Mutational analysis of a minibinder against a putative quinol monooxygenase

The binder covers a mixed surface on a putative quinol monooxygenase from Pseudomonadota, where a loop bearing an arginine and a tyrosine runs from a helix into a strand with exposed hydrophobic side chains. The 84-residue minibinder lays two helices across this surface. All structures are computed, and every statement about binding is a prediction drawn from the modeled interface rather than a measurement.

Target sequence, possibly one domain of the protein: MIKMTLSALALGLAGVGVTTIPAAAQTPAPTYRQLDAGEHALVVRFTVLPEQRENFLRVMKARIADSRTHPAVVDFRILATADPLVFQGFESFTSRAAFQEFARTPQSHAFLTEMKSILARYLEVSFLTPLP

Starting binder sequence: SEERRRIRERLIRQVEEMIRELNDQMFDIRSIFYRLLAEIESEPGGSGEAAEELEEAYEEVRDELMDMVDELLEILMMLYMMDD

Co-folded model of the target and the binder:
């Protein structure tokens, strides 16, 4: 079964009058893999002040978009929980050294500075290693 | 070495406990701040100046505690990066 989609996963080109080329845009199958032994991961819990929830979402949306451009980043997923003020992040990187380089960027520093006024509890981080 | 690894793991746990304690302190101090603020605002002729001074003091303490957590997170990252 062939599924065609015009979602943001599609190329997003609005071509008028273009088109002797067939656009066989298919949504690719999701790619899944386990992290490799040298990769680095962490989980972060964000507990936000009620009055700062919308700011958190705005800031985090920008942070996620920025992370997509960084070669060190394998995963950068921020997920809601049943508590509307609590969010869980899963972040992974190509190596521990790559994580350190990412963490020391001006963008990461600016993000952490913004979190100081948004969070009710400061970052709760657990460092993780891939299963062998 | 195995001894170095065990020492590093113990230090990691100790730093994680310190961070947890600081976060608990931040939560407690904020609770104290709001109770004191409510007392100031409930007084006849309540003082906006006193409320502002209290807010500034709270923010300074909060910022210092958050800076301490930042420093401990840097130490935690260094401990995690060690291979000996």
């Amino acid at each position: 079964m062939i599924k065609m989609t015009l979602s943001a996963l599609a190329l997003g080109l609005a071509g008028v009058g273009v088109t002797t080329i067939p656009a066989a845009a298919q949504t690719p199958a999701p790619t899944y893999r386990q992290l490799d032994a040298g990769e680095h991961a962490l989980v972060v819990r964000f507990t936000v002040l009620p009055e700062q929830r919308e700011n958190f979402l705005r800031v985090m949306k920008a942070r996620i978009a920025d992370s997509r451009t960084h070669p060190a980043v394998v995963d950068f997923r921020i997920l809601a929980t049943a508590d509307p003020l609590v969010f869980q992040g899963f972040e992974s990187f190509t190596s521990r050294a790559a994580f350190q380089e990412f963490a020391r960027t001006p963008q990461s520093h600016a993000f952490l500075t913004e979190m100081k006024s948004i969070l009710a509890r400061y970052l709760e981080v657990s460092f993780l290693t891939p299963l062998p | 070495s195995e001894e170095r690894r065990r020492i590093r793991e113990r230090l990691i746990r100790q730093v994680e406990e310190m961070i947890r304690e600081l976060n608990d302190q931040m939560f407690d101090i904020r609770s104290i701040f709001y109770r004191l603020l409510a007392e100031i605002e409930s007084e006849p002729g309540g003082s906006g100046e006193a409320a502002e001074e209290l807010e500034e003091a709270y923010e300074e303490v909060r910022d210092e505690l958050m800076d301490m957590v930042d420093e401990l997170l840097e130490i935690l990252m260094m401990l995690y990066m060690m291979d000996d």

The binder's first helix meets the target loop at Arg121 and Tyr122. Its second helix runs from target Lys116, past Tyr122, to Val125, Phe127, Phe99 and Arg96. Each design is compared with the template, the best design up to that point, which is initially the starting binder.

The R20I/N23H design's predicted engagement with the target fades. In the template's first helix, Arg20 only grazes target Arg121, whereas Asn23 packs against Arg121 and Tyr122 and hydrogen bonds to the Tyr122 backbone. The variant cannot be placed reliably on the target. Disrupting that hydrogen bond is a plausible cause, but the two mutations are not separated.

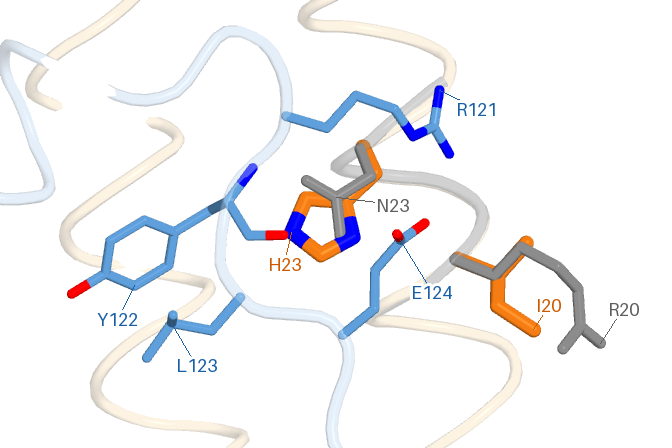
R20I/N23H laid onto the template's pose near target Arg121 and Tyr122, with old side chains in gray, new ones in orange and target residues in blue. Only one of the repeated predictions is pictured each time, with dashes for its possible hydrogen bonds; some don't hold up in repeat predictions, and the text doesn't count them.

Judged against the template, the N23Q design's modeled hold on the target is looser. Glutamine retains the amide of binder Asn23 but extends it by one methylene, and no dependable pose results. The contact with the target's Tyr122 backbone therefore appears to depend on reach as well as chemistry.

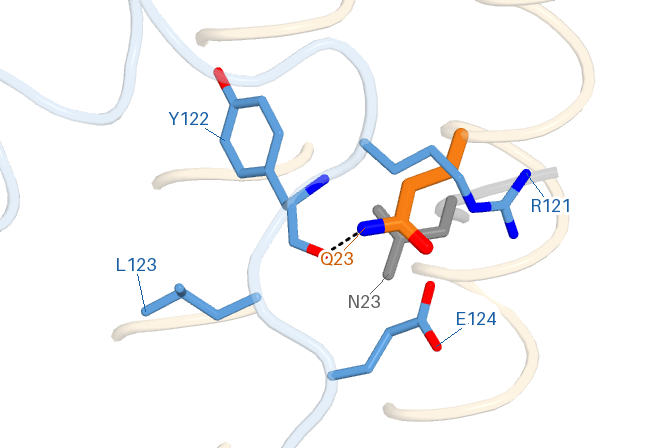
N23Q beside target Arg121, Tyr122, Leu123 and Glu124.

D83S leaves the predicted hold of the binder about as it was. Asp83, in the binder's tail beyond the second helix, only brushes target Arg96, and serine makes no lasting contact. The acid seems to contribute little here despite the nearby positive charge, and the template is retained.

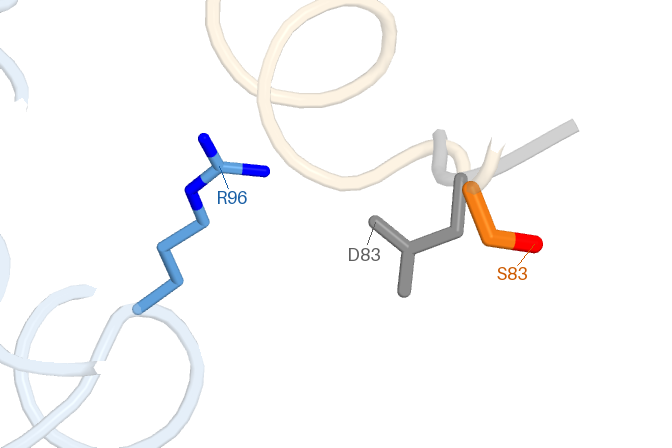
D83S near target Arg96.

Relative to the template, M81A gives a roughly equivalent binder in the prediction. Met81, at the end of the second helix, packs against target Arg96 and Gln100, which the short alanine scarcely reaches. The methionine's packing thus appears dispensable in this background, and the mutation is not adopted.

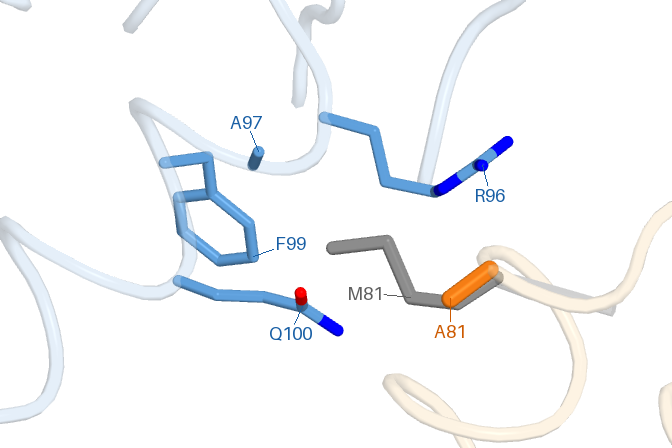
M81A with target Arg96, Phe99 and Gln100.

Predicted engagement of the target by the D24R/M78D design wanes. Binder Asp24 forms a salt bridge with target Arg121, while Met78 in the second helix has no steady partner on the target. The variant's position is uncertain. Replacing an ion pair with two facing positive charges is the likelier cause, although an effect of Asp78 is not excluded.

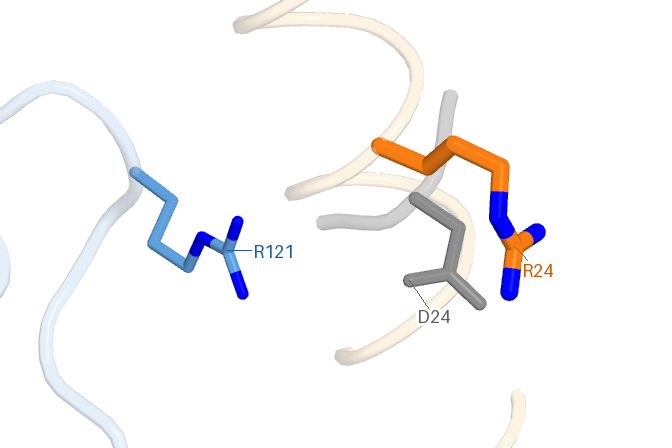
D24R opposite target Arg121.

For the binder carrying Y80M, the computed association is on par with the template. Tyr80, late in the second helix, packs against target His40, Arg96 and Phe127 and makes hydrogen bonds involving backbone atoms with Arg96 and Leu128. Methionine keeps only the Phe127 packing, which suggests that the tyrosine's wider network adds little net benefit. The template stands.

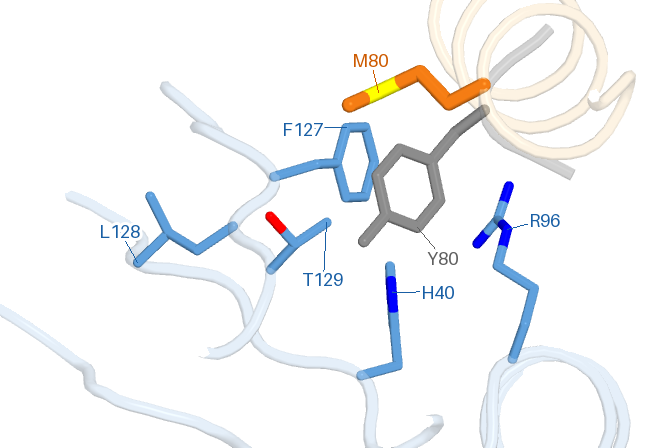
Y80M among target His40, Arg96, Phe127 and Leu128.

The L76I design's engagement with the target likely remains steady. Leucine and isoleucine at this second-helix position both pack against target Phe127, as suits hydrophobic side chains of equal size. Binder Arg62 also gains a hydrogen bond to the target's Lys116 backbone, without an evident benefit, and the mutation is not kept.

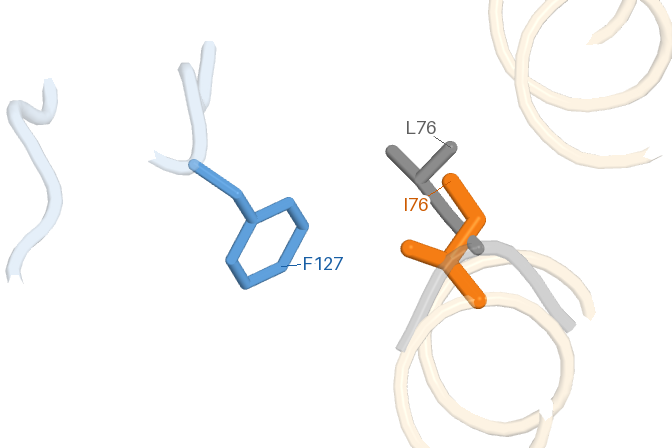
L76I against target Phe127.

Against the template, the R62E/Y80R design's predicted hold is looser. Arg62, in the second helix, lies at the edge of contact with target Lys116, and Tyr80 sits beside target Arg96. No trustworthy pose emerges. Reversing the charge at 62 or placing a cation near Arg96 could be responsible, and this pair does not distinguish them.

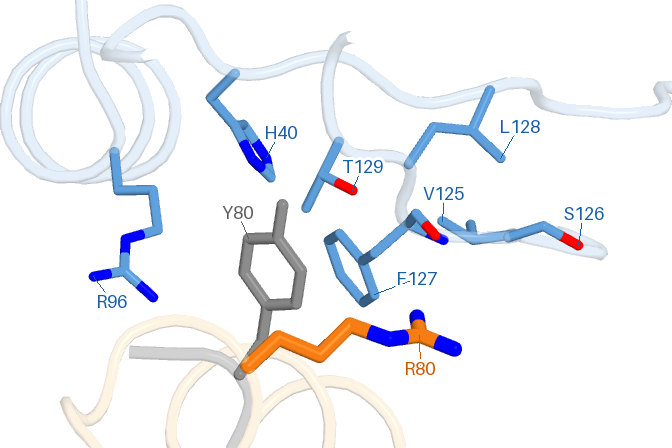
Y80R laid onto the template's pose near target His40, Arg96 and Phe127.

R30L/L76I loosens the binder's modeled hold on the target. In the template, Arg30 of the first helix packs against target Leu49 and Ala120, and Leu76 against Phe127, but the variant has no well-defined placement. Because L76I alone is neutral, R30L is the probable cause. Hydrophobic character alone apparently cannot replace arginine's reach or charge.

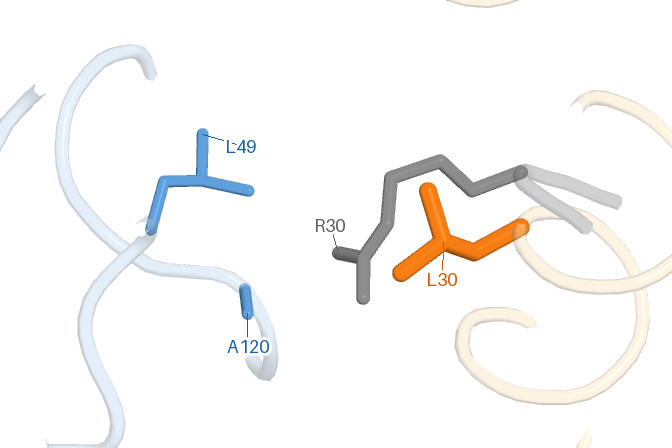
R30L near target Leu49 and Ala120.

Relative to the template, R30M/D70Y is predicted to make a poorer binder. Besides replacing Arg30, it removes Asp70 of the second helix, which forms a salt bridge with target Lys116 and both hydrogen bonds to and packs against Tyr122. The model cannot settle on a pose. A bulky, neutral tyrosine cannot supply that ion pair, though the loss of Arg30 may also contribute.

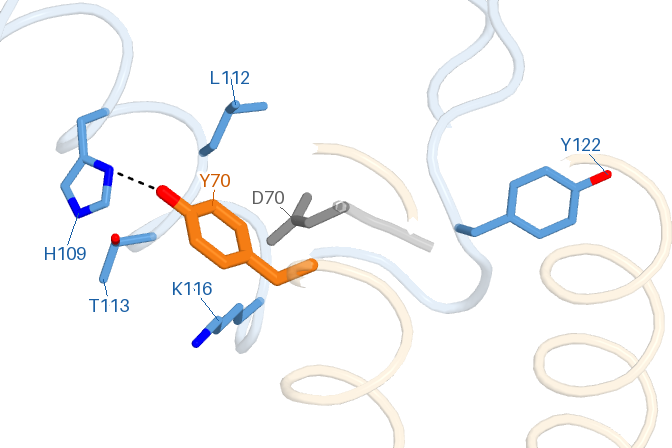
D70Y near target Lys116 and Tyr122.

Computed engagement of the target by the L73F/Y80Q design intensifies. Binder Leu73, in the second helix, packs only against target Val125, whereas phenylalanine reaches Tyr122 as well. Gln80 keeps the Phe127 packing and the backbone hydrogen bond to Arg96, but loses His40 and Leu128. Elsewhere, binder Arg62 gains hydrogen bonds to the backbone of target Lys116 and Leu119, and binder Asp70 packs against Lys116. The larger ring plausibly fills the interface better, although neither mutation is tested alone. This design becomes the template.

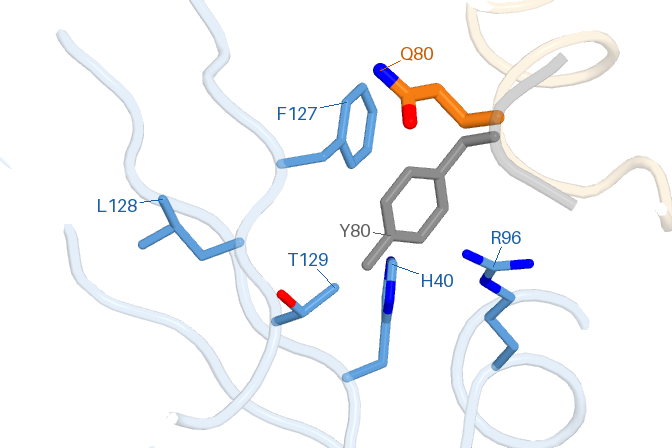
Y80Q with target His40, Arg96, Phe127 and Leu128.

For the binder carrying N23D/M77K, predicted association is strongly disfavored relative to the new template. Aspartate matches the size of Asn23 but lacks its hydrogen bond donor, which may matter at the target's Tyr122 backbone. Lysine brings a charge to the second-helix site where Met77 packs against target Phe99 and Phe127. Either change could explain why no credible pose is found.

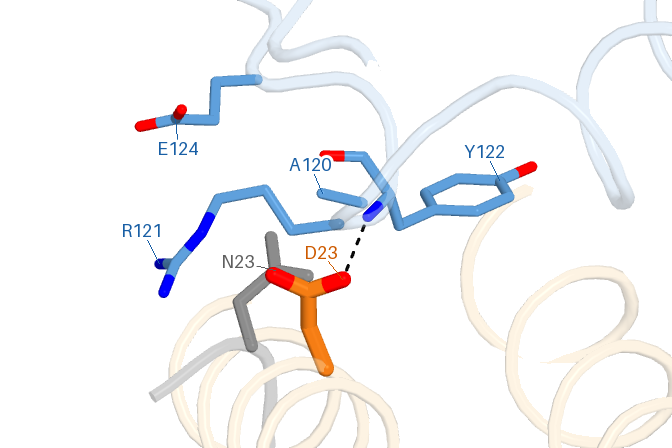
N23D beside target Arg121 and Tyr122.

The F27D design's predicted engagement with the target intensifies greatly. Phe27, in the binder's first helix, makes only glancing contact with target Arg121, whereas aspartate forms a salt bridge with it. Lying one helical turn from binder Asp24, the new carboxylate gives that arginine a second acidic partner, the probable source of this large gain. F27D is carried into the template.

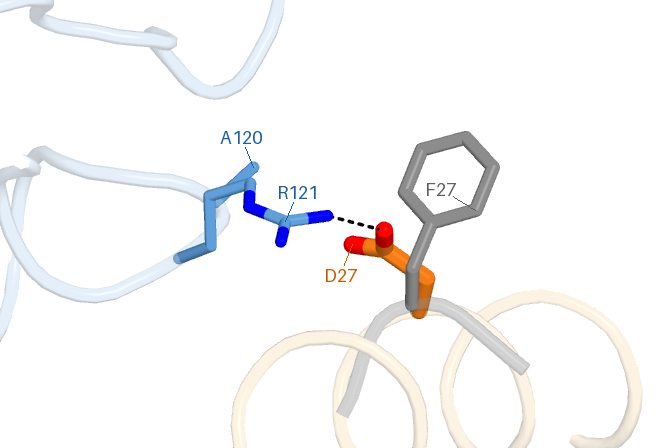
F27D near target Ala120 and Arg121.

Judged against this template, the Q80R design's modeled hold is neither firmer nor looser. Both side chains pack against target Phe127, and Arg80 shows a backbone hydrogen bond to Arg96 that Gln80 lacks in this template. Tolerance of arginine points toward R62E as the liability in R62E/Y80R, although the background differs. Gln80 is retained.

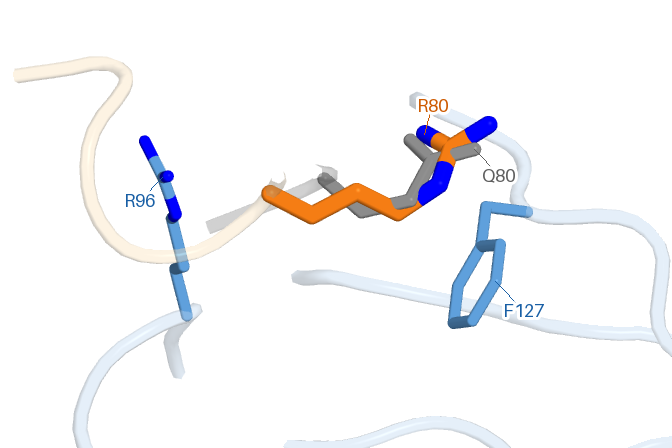
Q80R with target Arg96 and Phe127.

R20Q/Y34K leaves the predicted hold essentially unchanged. In the first helix, Gln20 skims target Arg121 much as Arg20 does, and also brushes Glu124. Tyr34 has only marginal contact with target Glu51, and lysine forms no stable pair with that acid. Binder Met66 gains packing against target Lys116. Both mutated positions seem peripheral, and neither mutation is kept.

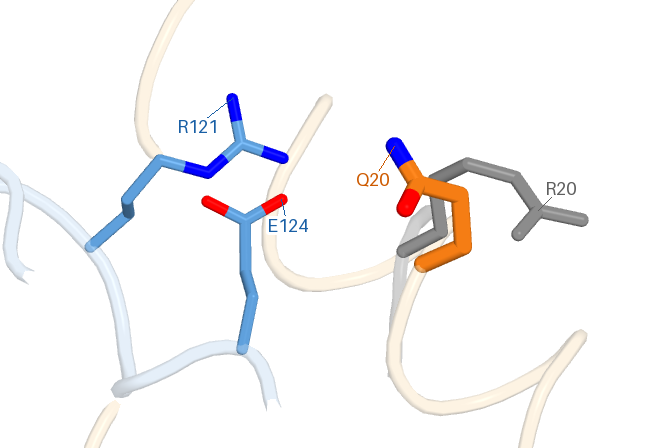
R20Q near target Arg121 and Glu124.

Relative to the template, N23M/M81Q makes a far poorer binder in the prediction. Methionine cannot reproduce the side-chain hydrogen bonding of binder Asn23. Glutamine introduces a polar group where Met81 now packs against target Phe99 and Gln100 and makes a backbone hydrogen bond to Arg96. The variant cannot be positioned with confidence. The earlier results for N23Q and M81A make position 23 the stronger suspect.

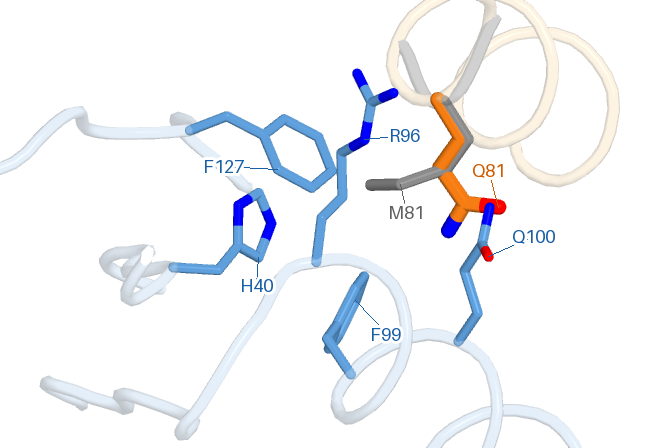
M81Q laid onto the template's pose near target Arg96, Phe99, Gln100 and Phe127.

Predicted engagement by the M82L design persists largely unchanged. Methionine and leucine at this position in the binder's tail both make only fleeting contact with target Arg96. The exchange probably lies too far outside the interface to matter, and the template remains.

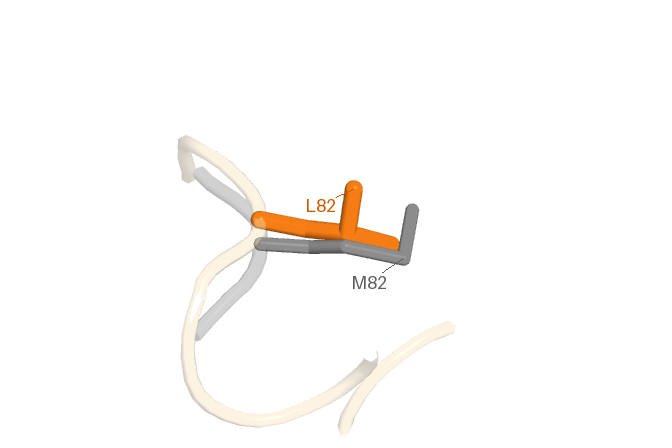
M82L, with no target residue close enough to be drawn.

For the binder carrying Y34D/M81F, the computed association is favored over the template. Asp34 gives up the tyrosine's faint contact with target Glu51 and makes no steady replacement. Phe81 loses the backbone hydrogen bond to Arg96 but extends the packing from target Phe99 and Gln100 to His40, Arg96 and Phe127. Binder Arg62 and Met66 also gain packing against target Ser117 and Lys116, respectively. A ring seated in this aromatic patch is the likelier source of the gain, though M81F is not isolated. Both mutations enter the template.

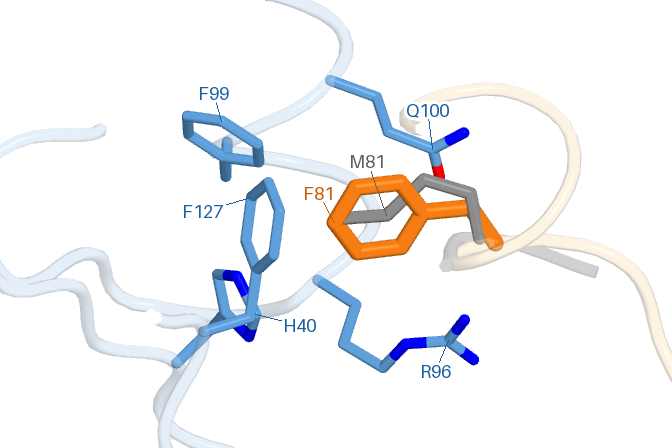
M81F among target His40, Arg96, Phe99, Gln100 and Phe127.

The R62H/Q80R design's engagement with the target likely remains steady. Binder Arg62 hydrogen bonds to the backbone of target Lys116 and Leu119 and packs against Ser117, while histidine keeps the Leu119 bond and packs against Ala120 instead. Arg80 reproduces the contacts of Gln80 with target Arg96 and Phe127. A shorter hydrogen bond donor seems sufficient at 62, and the template is retained.

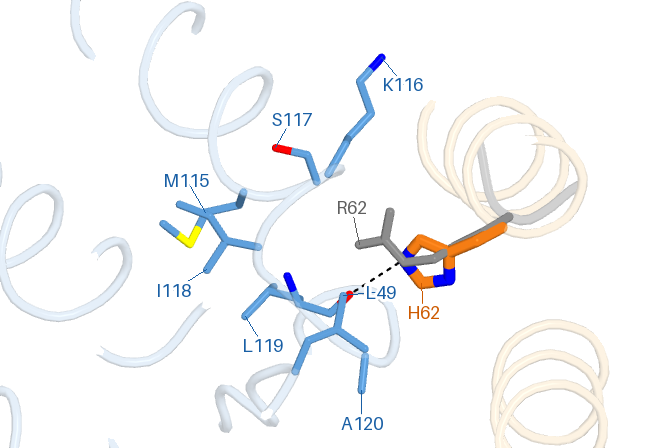
R62H near target Lys116, Ser117, Leu119 and Ala120.

The best design overall carries F27D/Y34D/L73F/Y80Q/M81F. It is predicted to bind far better than the starting binder, and its interface is modeled with confidence.

Final binder sequence: SEERRRIRERLIRQVEEMIRELNDQMDDIRSIFDRLLAEIESEPGGSGEAAEELEEAYEEVRDELMDMVDELFEILMMLQFMDD

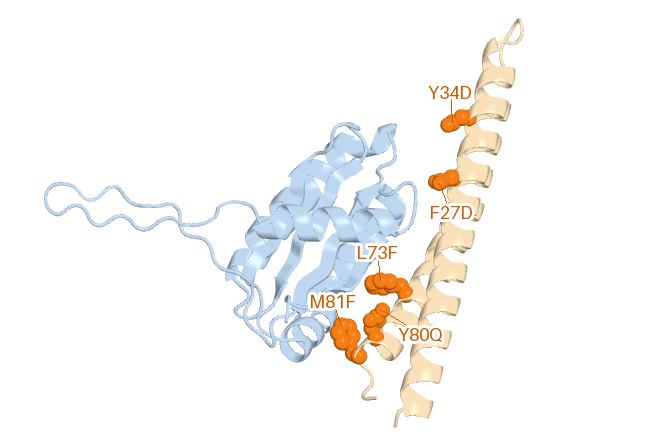
The final complex, with the target in pale blue, the binder in pale orange and side chains that differ from the start as orange spheres.

For this target, the predictions favor acids facing its basic residues: binder Asp24 and Asp27 at Arg121, and Asp67 and Asp70 at Lys116. Of these, Asp27 has the most direct support. They also favor Asn23 at the target's Tyr122 backbone, a hydrogen bond donor at binder position 62, and Arg30, which packs against target Leu49 and pairs with Glu51 in the final model. The second helix supplies the hydrophobic contacts, with Met66, Val69 and Phe73 around target Tyr122, and Met77 and Phe81 against target Phe99 and Phe127. Both binder phenylalanines arrive in paired mutations, so their individual benefit is inferred.

Binder positions 20, 34, 80, 82 and 83 appear more permissive. The predictions argue most clearly against replacing Asn23 or putting a hydrophobic residue in place of Arg30. On the weaker evidence of paired mutations, they also disfavor a positive charge at 24 or 77, an acid at 62 and a bulky neutral residue at 70.